User: What surface does this nanobody cover on its target, a plasmid stabilization protein from Verrucomicrobiaceae?

The target sequence is MTVHVLRSAHEDILKAARFYEKQEKGLGERVIAFLETEVMKLGETAGIHPVHRGFYRAVVQGAFPYYLIYYTVDSKGVHVRAILDHRRNPSKIRRRLRDV

The starting nanobody is QVQLVESGGGLVQAGGSLRLSCAASGRLIGVVYMGWFRQAQGKEREFVATIYWLSDDTYYTNSVKGRFTISRDDATNTVYLQMNSLKPEDTAIYYCAAARASRGGNVDSASNYDYWGQGTQVTVSS

Co-folded model of the target and the binder:
Amino acid sequence: MTVHVLRSAHEDILKAARFYEKQEKGLGERVIAFLETEVMKLGETAGIHPVHRGFYRAVVQGAFPYYLIYYTVDSKGVHVRAILDHRRNPSKIRRRLRDV
Amino acid sequence: QVQLVESGGGLVQAGGSLRLSCAASGRLIGVVYMGWFRQAQGKEREFVATIYWLSDDTYYTNSVKGRFTISRDDATNTVYLQMNSLKPEDTAIYYCAAARASRGGNVDSASNYDYWGQGTQVTVSS
């Protein structure tokens, strides 16, 4: 299944990467590579995750296990709409999901 | 799968200014450098400036430092090159370029850039 990363999710990836890059030079690119890998796995696993607030939600495991991937599925494939840190305030997560 | 579209080129008198734009679209995940190269007639393509998207780091070739400023707009995935105090030697086709993940190599090497625009002509008359 084709995986589409929407602008909103790409911005989420950049924000995450910039946060880690400030902590250690080079760490931002490691986060990008990790998240890209997790996103691409959805091409094989789409639709198996629980639904939350109208989106499938995948809990990321591995090197940076802090992220939730919110996605939808249609005839054109998987649409990754947000990638959010699950340690964030739930009200901020709810607000963010209304905009995608 | 990245498209780069340059604009803003043209004819200007020496001492003048131009602002180049490069709009990026397509699959941008993993693109971490965007910048500018230029090619004067009969010469090889040379590095001008680049910006790192994961920080505020910018890089310039020596001949443009202090005259050119590279910047970005995250909302539109656009990179700008503000060119001031233009000289006839700045006459060239300017190419926007983008690179995925750093390879530990030189940011000023064209071989490290994966995507290229079609170029925009800048002509500086004396």
């Amino acid at each position: 299944m084709t995986v589409h990363v929407l602008r909103s999710a790409h911005e989420d990836i950049l924000k995450a990467a910039r946060f880690y890059e400030k902590q250690e030079k080079g760490l931002g690119e490691r986060v990008i590579a990790f998240l890209e890998t997790e996103v691409m796995k959805l091409g094989e696993t789409a639709g198996i995750h629980p639904v939350h607030r109208g989106f499938y939600r995948a809990v990321v495991q591995g090197a940076f296990p802090y992220y939730l991937i919110y996605y939808t599925v249609d005839s054109k494939g998987v649409h990754v709409r947000a990638i959010l840190d699950h340690r964030r305030n739930p009200s901020k997560i709810r607000r963010r999901l209304r905009d995608v | 799968q990245v498209q780069l579209v340059e604009s803003g080129g043209g004819l200007v008198q020496a001492g003048g200014s131009l602002r180049l734009s490069c709009a990026a679209s397509g699959r941008l995940i993993g693109v971490v450098y965007m910048g500018w190269f230029r090619q004067a007639q009969g010469k090889e393509r040379e590095f001008v400036a680049t910006i790192y998207w994961l920080s505020d780091d910018t890089y310039y070739t020596n001949s443009v430092k202090g005259r050119f400023t590279i910047s970005r707009d995250d909302a539109t995935n656009t990179v700008y090159l503000q060119m001031n105090s233009l000289k006839p030697e700045d006459t060239a086709i300017y190419y926007c370029a983008a690179a995925r993940a750093s390879r530990g190599g030189n940011v000023d090497s064209a071989s490290n850039y994966d995507y290229w625009g079609q170029g925009t002509q800048v002509t500086v008359s004396s």

Reply: It covers a largely helical face, where the target's nonpolar I13, A17 and I32 lie among charged R18, E21, E29 and E36. All three binding loops, CDR1 to CDR3, reach it. Numbering runs sequentially along each chain, without an antibody scheme. The structures and changes in binding described here are predictions, not measurements.

User: What happens with the nanobody mutations R27→Q and L54→D?

Reply: R27 in CDR1 only grazes target M40, while L54 in CDR2 nestles among target A17, E21, G28, E29 and I32. The design ranks far worse than the start, which remains the current lead. No reliable binding pose emerges. Aspartate probably suits neither the nonpolar contacts nor the nearby glutamates, though R27→Q may contribute.

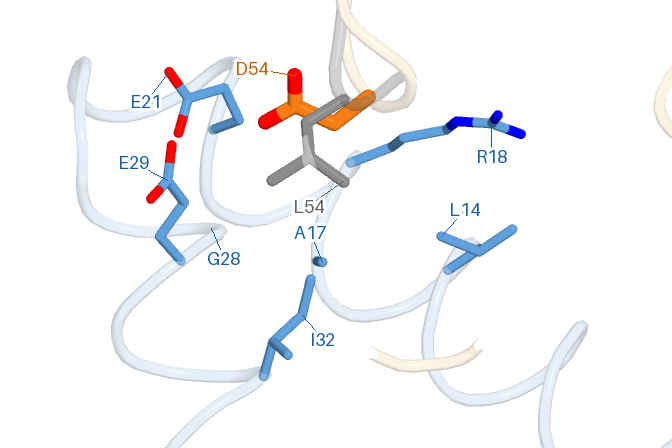
L54→D is overlaid on the earlier pose near target A17, E21 and E29, with the old side chain gray, the new one orange and target residues blue. In every panel, a dashed line is a polar contact in that particular model; the discussion ignores those that don't recur across predictions.

User: And W53→L, A101→H and G105→R?

Reply: W53 in CDR2 hydrogen-bonds through its backbone to target R18. In CDR3, A101 brushes target E29 and G105 has no lasting contact. Predicted binding is improved, and all three mutations enter the current lead. L53 keeps the backbone bond, which needs no tryptophan ring, while H101 and R105 add no firm contact. The contacts leave the gain unexplained.

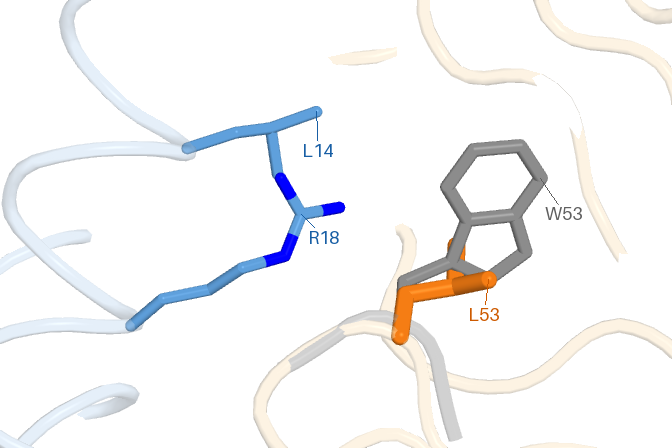
W53→L is shown beside target L14 and R18.

User: How about H101→P with S102→N?

Reply: H101 lightly touches target E29, which S102 hydrogen-bonds through both backbone and side chain. Predicted binding is essentially unchanged, so the current lead stays. P101 rests against E29, but N102 and the nanobody's V32 lose their hold on it. Either these changes offset each other or the serine's bonds matter little.

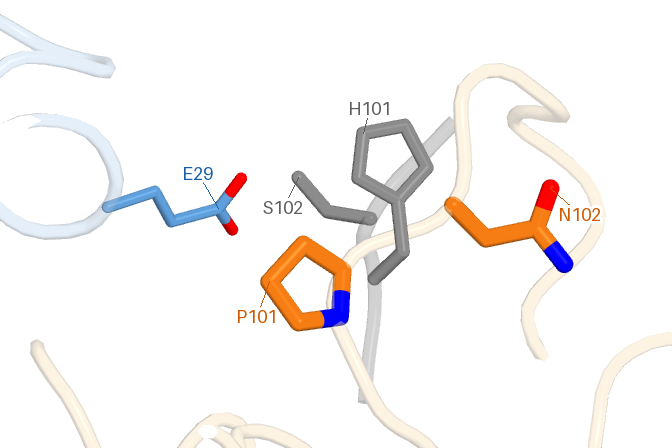
H101→P and S102→N appear with target E29.

User: What do I29→V and G30→A do in CDR1?

Reply: I29 lies against target I13 and E36, and G30 skims target I32. This design ranks lower than the current lead. V29 keeps both partners and adds target H10, while A30 only brushes I32 and E36. Valine may fill the space less well, or the loop may need glycine's flexibility.

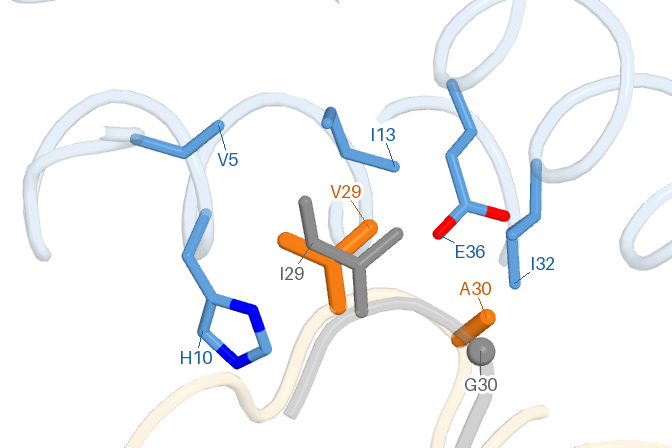
I29→V and G30→A are drawn with target H10, I13, I32 and E36.

User: Suppose G30→N is paired with S102→N.

Reply: G30 is just within reach of target I32, and S102 hydrogen-bonds to target E29. The pair is predicted to weaken binding. N30 makes only glancing contacts, and N102 keeps just the backbone bond. Since S102→N was tolerated alongside H101→P, suspicion falls on replacing the glycine.

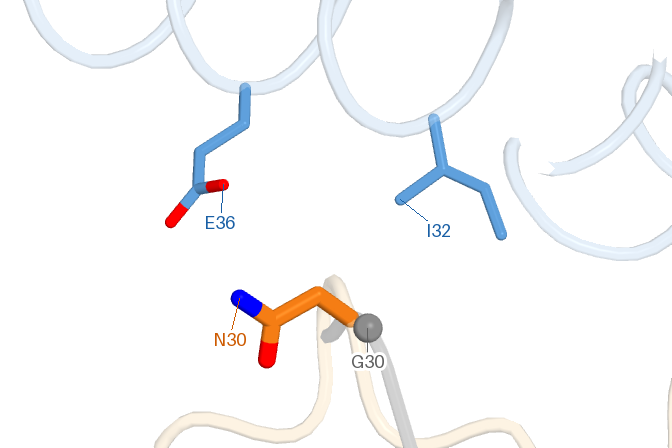
G30→N is shown near target I32 and E36.

User: What about L54→N and D57→R in CDR2?

Reply: L54 occupies the patch around target A17 and I32, while D57 has no regular partner. The design ranks far worse than the current lead, with no dependable pose. Asparagine is neutral, so charge repulsion alone cannot explain both substitutions at 54. Losing leucine's nonpolar bulk is a plausible shared cause, although neither mutation is isolated.

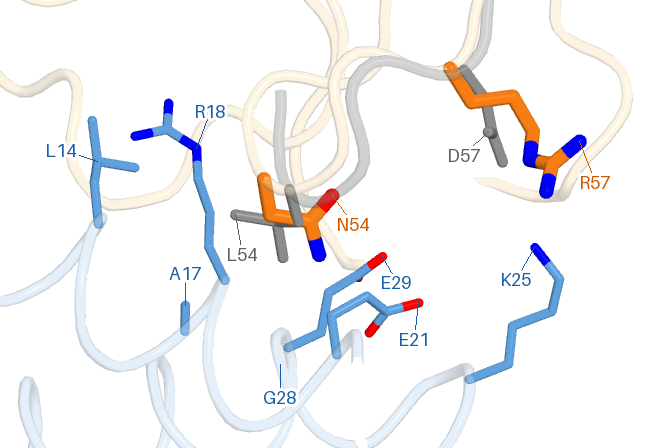
L54→N and D57→R are overlaid on the earlier pose near target A17, R18, E21 and E29.

User: How do S102→D and D114→N fare in CDR3?

Reply: S102 hydrogen-bonds to target E29, and D114 makes no consistent contact. The design ranks better and becomes the current lead. Neither new residue holds the target, but the nanobody's I29 now reaches target V39, and H101 settles against target I32 and A33. The loops may have shifted, trading exposed hydrogen bonds for closer packing.

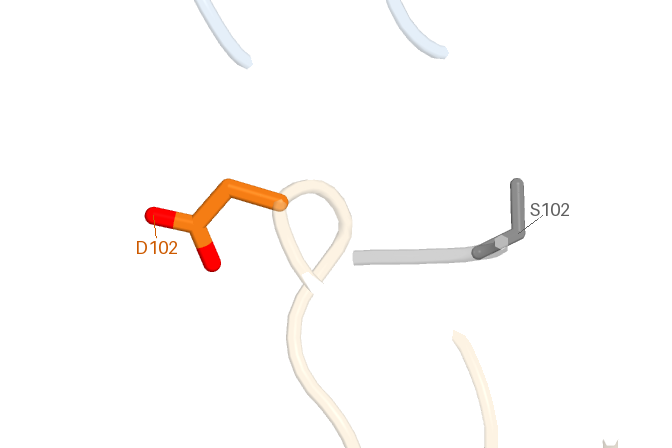
S102→D is shown with the old binder laid onto the new pose and no target residue near enough to draw.

User: What comes of I29→M with G30→N?

Reply: I29 touches target I13, E36 and V39, while G30 grazes target I32 and E36. Predicted binding is reduced relative to the current lead. M29 exchanges V39 for target V5, and N30 hydrogen-bonds to E36. However, the nanobody's R100 loses its salt bridge to E36, and H101 leaves I32 and A33. The new bond seems to cost more than it supplies.

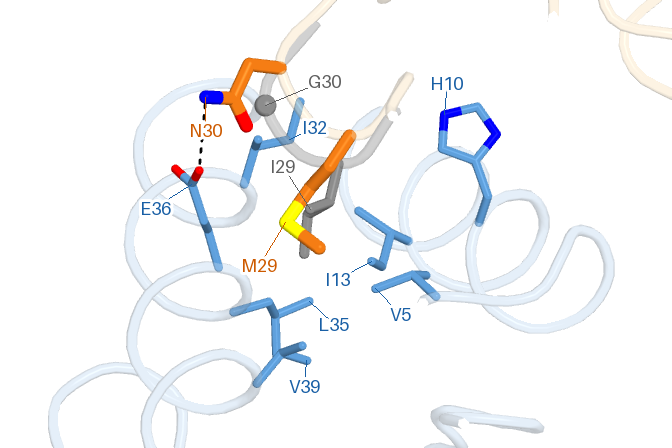
I29→M and G30→N appear among target V5, I13, E36 and V39.

User: And G30→V with L53→Y?

Reply: G30 has only faint contacts, and L53 bonds through its backbone to target R18. The design ranks worse. Y53 keeps that bond, and V30 meets target I13, L14 and I32. Nanobody L28 gains target R7 but loses its backbone bond to target H10, while R27 leaves target M40 and I29 leaves I13. Valine may be displacing its CDR1 neighbors.

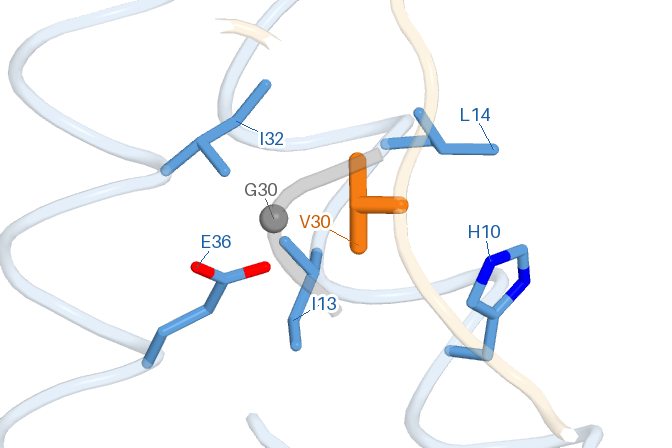
G30→V is drawn against target I13, L14 and I32.

User: What if the mutations are I29→Y and L53→H?

Reply: I29 sits against target I13, E36 and V39, and L53 has its backbone bond to target R18. Together they are predicted to weaken binding. H53 preserves the bond, and Y29 reaches target V5 and H10 but gives up V39. Nanobody R105 also gains a salt bridge to target E29. A flat ring may fit here less well than branched isoleucine.

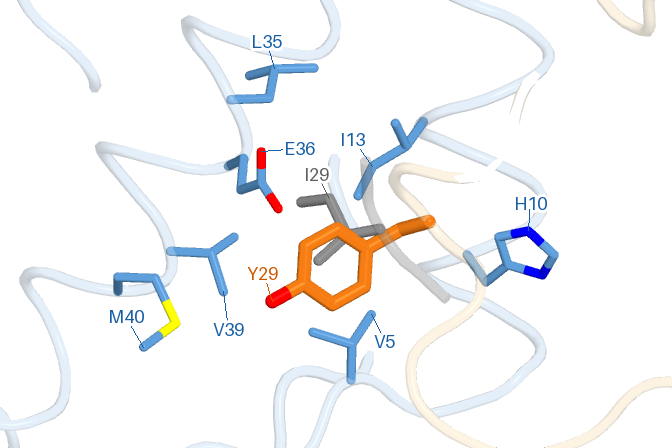
I29→Y is shown with target V5, H10, I13, E36 and V39.

User: What about H101→L, R105→T and S109→L in CDR3?

Reply: H101 contacts target E29, I32 and A33 and hydrogen-bonds to target E36. The other two have no persistent partners. This design ranks about level with the current lead, which is retained. L101 keeps the packing without the hydrogen bond, and nanobody D56 gains a salt bridge to target R18. Packing may be the main job at 101, unless that bridge masks a loss.

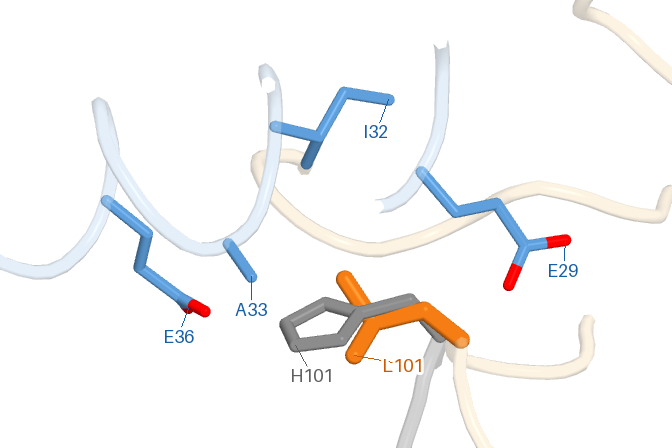
H101→L appears beside target E29, I32, A33 and E36.

User: How does the combination I29→M, Y52→N and R100→H do?

Reply: I29 contacts target I13, E36 and V39. Y52 in CDR2 leans on target E29 and hydrogen-bonds to it, and R100 forms a salt bridge with E36. Predicted binding is sharply reduced. M29 swaps V39 for target V5 and M40, N52 scarcely reaches E29, and H100 offers E36 only a hydrogen bond. Nanobody L28 also loses its bond to target H10. Loosening the grip on both glutamates probably contributes.

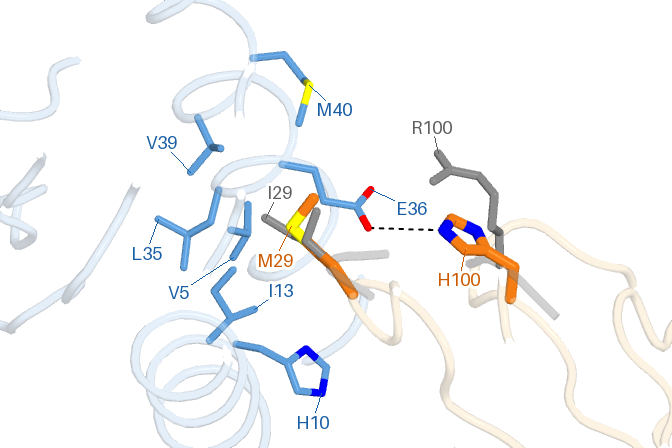
I29→M and R100→H are drawn with target V5, I13, E36 and M40.

User: And Y52→N alongside G26→Y?

Reply: Y52 holds target E29, while G26 in CDR1 has no stable contact. The design ranks lower than the current lead. Y26 meets target R7 and nanobody I29 gains target V5, but R27 and L28 lose their packing against target M40 and H10. N52 again hardly touches E29, suggesting that it is too short, though the CDR1 rearrangement could also matter.

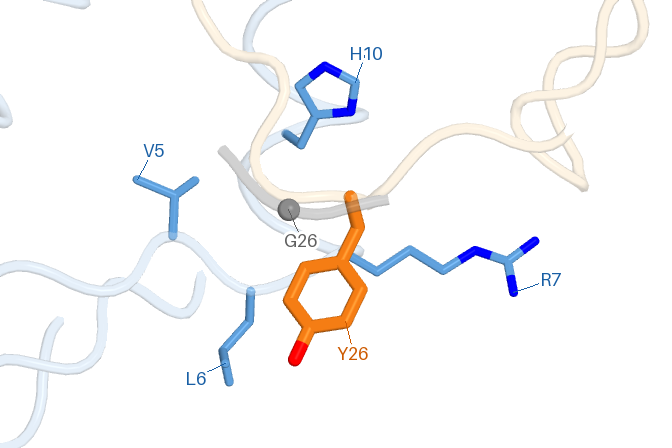
G26→Y is shown near target R7 and H10, with the old binder laid onto the new pose.

User: What do the isomer swaps L28→I and L54→I do?

Reply: L28 lies against target H10 and bonds to it through the backbone, while L54 fills the patch by target A17 and I32. Predicted binding is reduced. I28 keeps the packing but loses the bond, and I54 retains all its partners and adds target R18. Branching closer to the backbone may disturb the fit at either position.

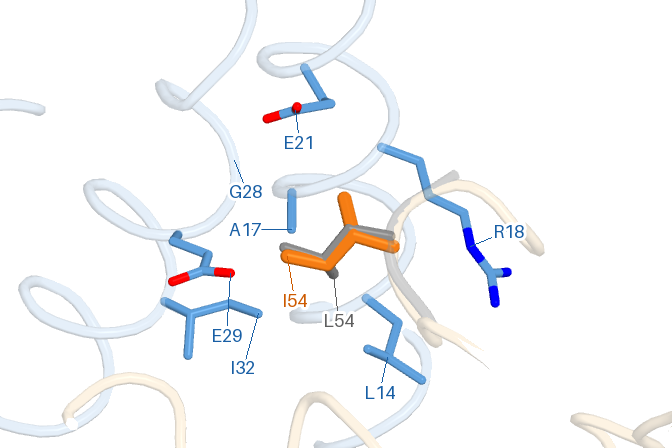
L54→I appears among target A17, R18, E21, E29 and I32.

User: What happens with G30→L and L53→I?

Reply: G30 skims target I32 and E36, and the backbone of L53 bonds to target R18. This design ranks worse. I53 keeps the bond, and L30 presses against E36. Nanobody R100 loses its salt bridge there, while R27 and I29 lose target M40 and V39. Bulk at 30 plausibly crowds a glutamate that CDR3 also uses.

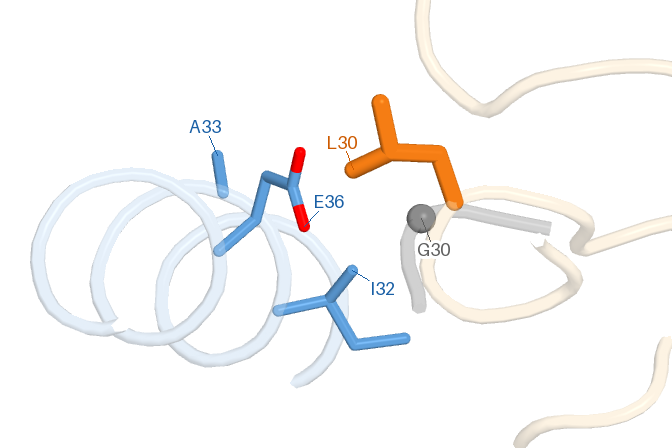
G30→L is shown beside target I32, A33 and E36.

User: How about G30→S with L54→V?

Reply: G30 makes only fleeting contacts, whereas L54 spans target A17, E21, G28, E29 and I32. The pair is predicted to weaken binding greatly. S30 adds nothing firm, and V54 retains only A17 and E21, although nanobody D56 gains a salt bridge to target R18. Valine looks too short to span the patch, so being nonpolar is probably insufficient.

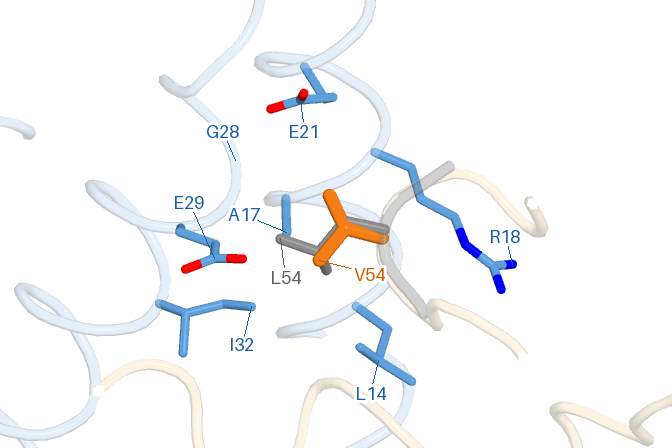
L54→V is drawn with target A17, E21, G28, E29 and I32.

User: And I29→L with V32→L in CDR1?

Reply: I29 rests on target I13, E36 and V39, and V32 on target E29. The design ranks far lower than the current lead. L29 trades V39 for target H10, and L32 still touches E29. Nanobody L28 loses its hold on H10 entirely, and R27 leaves target M40. These modest changes in shape seem to unseat the neighboring part of the loop.

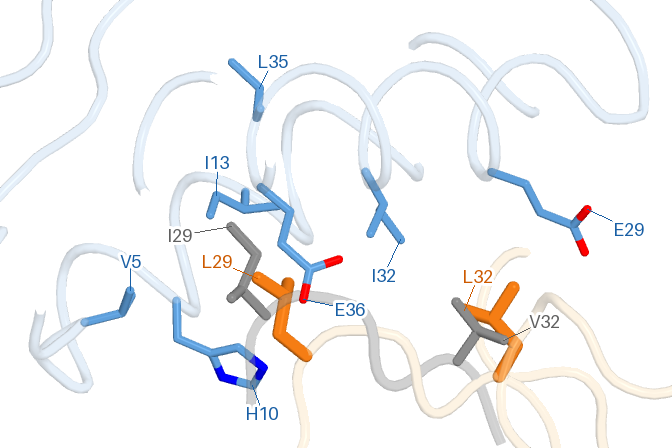
I29→L and V32→L appear with target H10, I13, E29 and E36.

User: What about A99→K and R103→S in CDR3?

Reply: Neither original residue keeps contact with the target. The design ranks higher, and both mutations join the current lead. K99 and S103 also lack steady partners, but nanobody V32 gains contact with target I32. An indirect effect on loop shape is possible, though the contacts do not establish the cause.

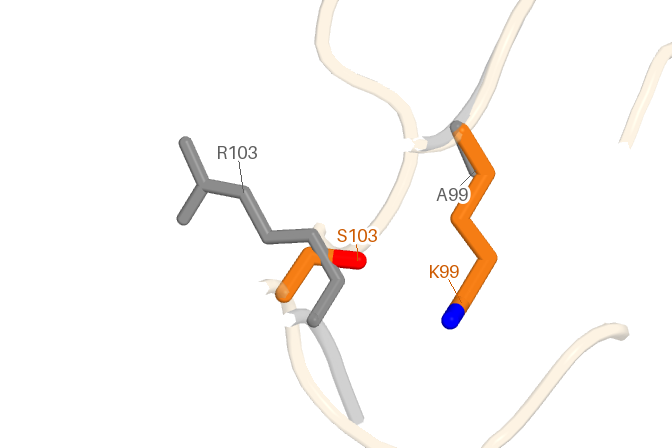
A99→K and R103→S are shown with no target residue close enough to draw.

User: Which design is best overall, and what does this target want from a binder?

Reply: The best carries W53→L, A99→K, A101→H, S102→D, R103→S, G105→R and D114→N. It ranks far better than the start, with a confidently predicted interface.

Its sequence is QVQLVESGGGLVQAGGSLRLSCAASGRLIGVVYMGWFRQAQGKEREFVATIYLLSDDTYYTNSVKGRFTISRDDATNTVYLQMNSLKPEDTAIYYCAAKRHDSGRNVDSASNYNYWGQGTQVTVSS

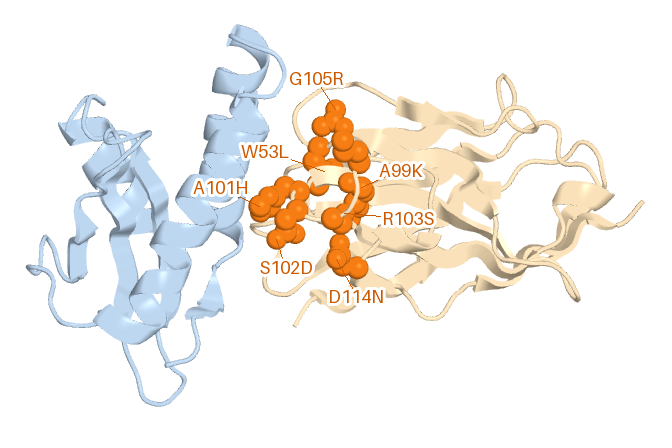
The final complex has the target in pale blue, the binder in pale orange and side chains that differ from the start as orange spheres.

The predictions favor keeping the central contacts while varying CDR3 around them, although mutations always come in groups, so individual credit is uncertain. Nanobody position 54 wants leucine to span the patch from target A17 to I32. Position 29 favors isoleucine against target I13, E36 and V39, with glycine beside it at 30. Nanobody R27, L28 and V32 extend this packing to target M40, H10 and I32, respectively.

The target's glutamates favor long partners: nanobody Y52 hydrogen-bonds to E29, and R100 forms a salt bridge with E36. Position 101 appears to accept histidine or leucine against target I32 and A33, while 53 binds target R18 through its backbone.

The changes to avoid are polar or shorter residues at nanobody position 54, any of the tested replacements at 29 or 30, and shortening Y52. Extra contacts are a poor guide when they displace those the loops already make.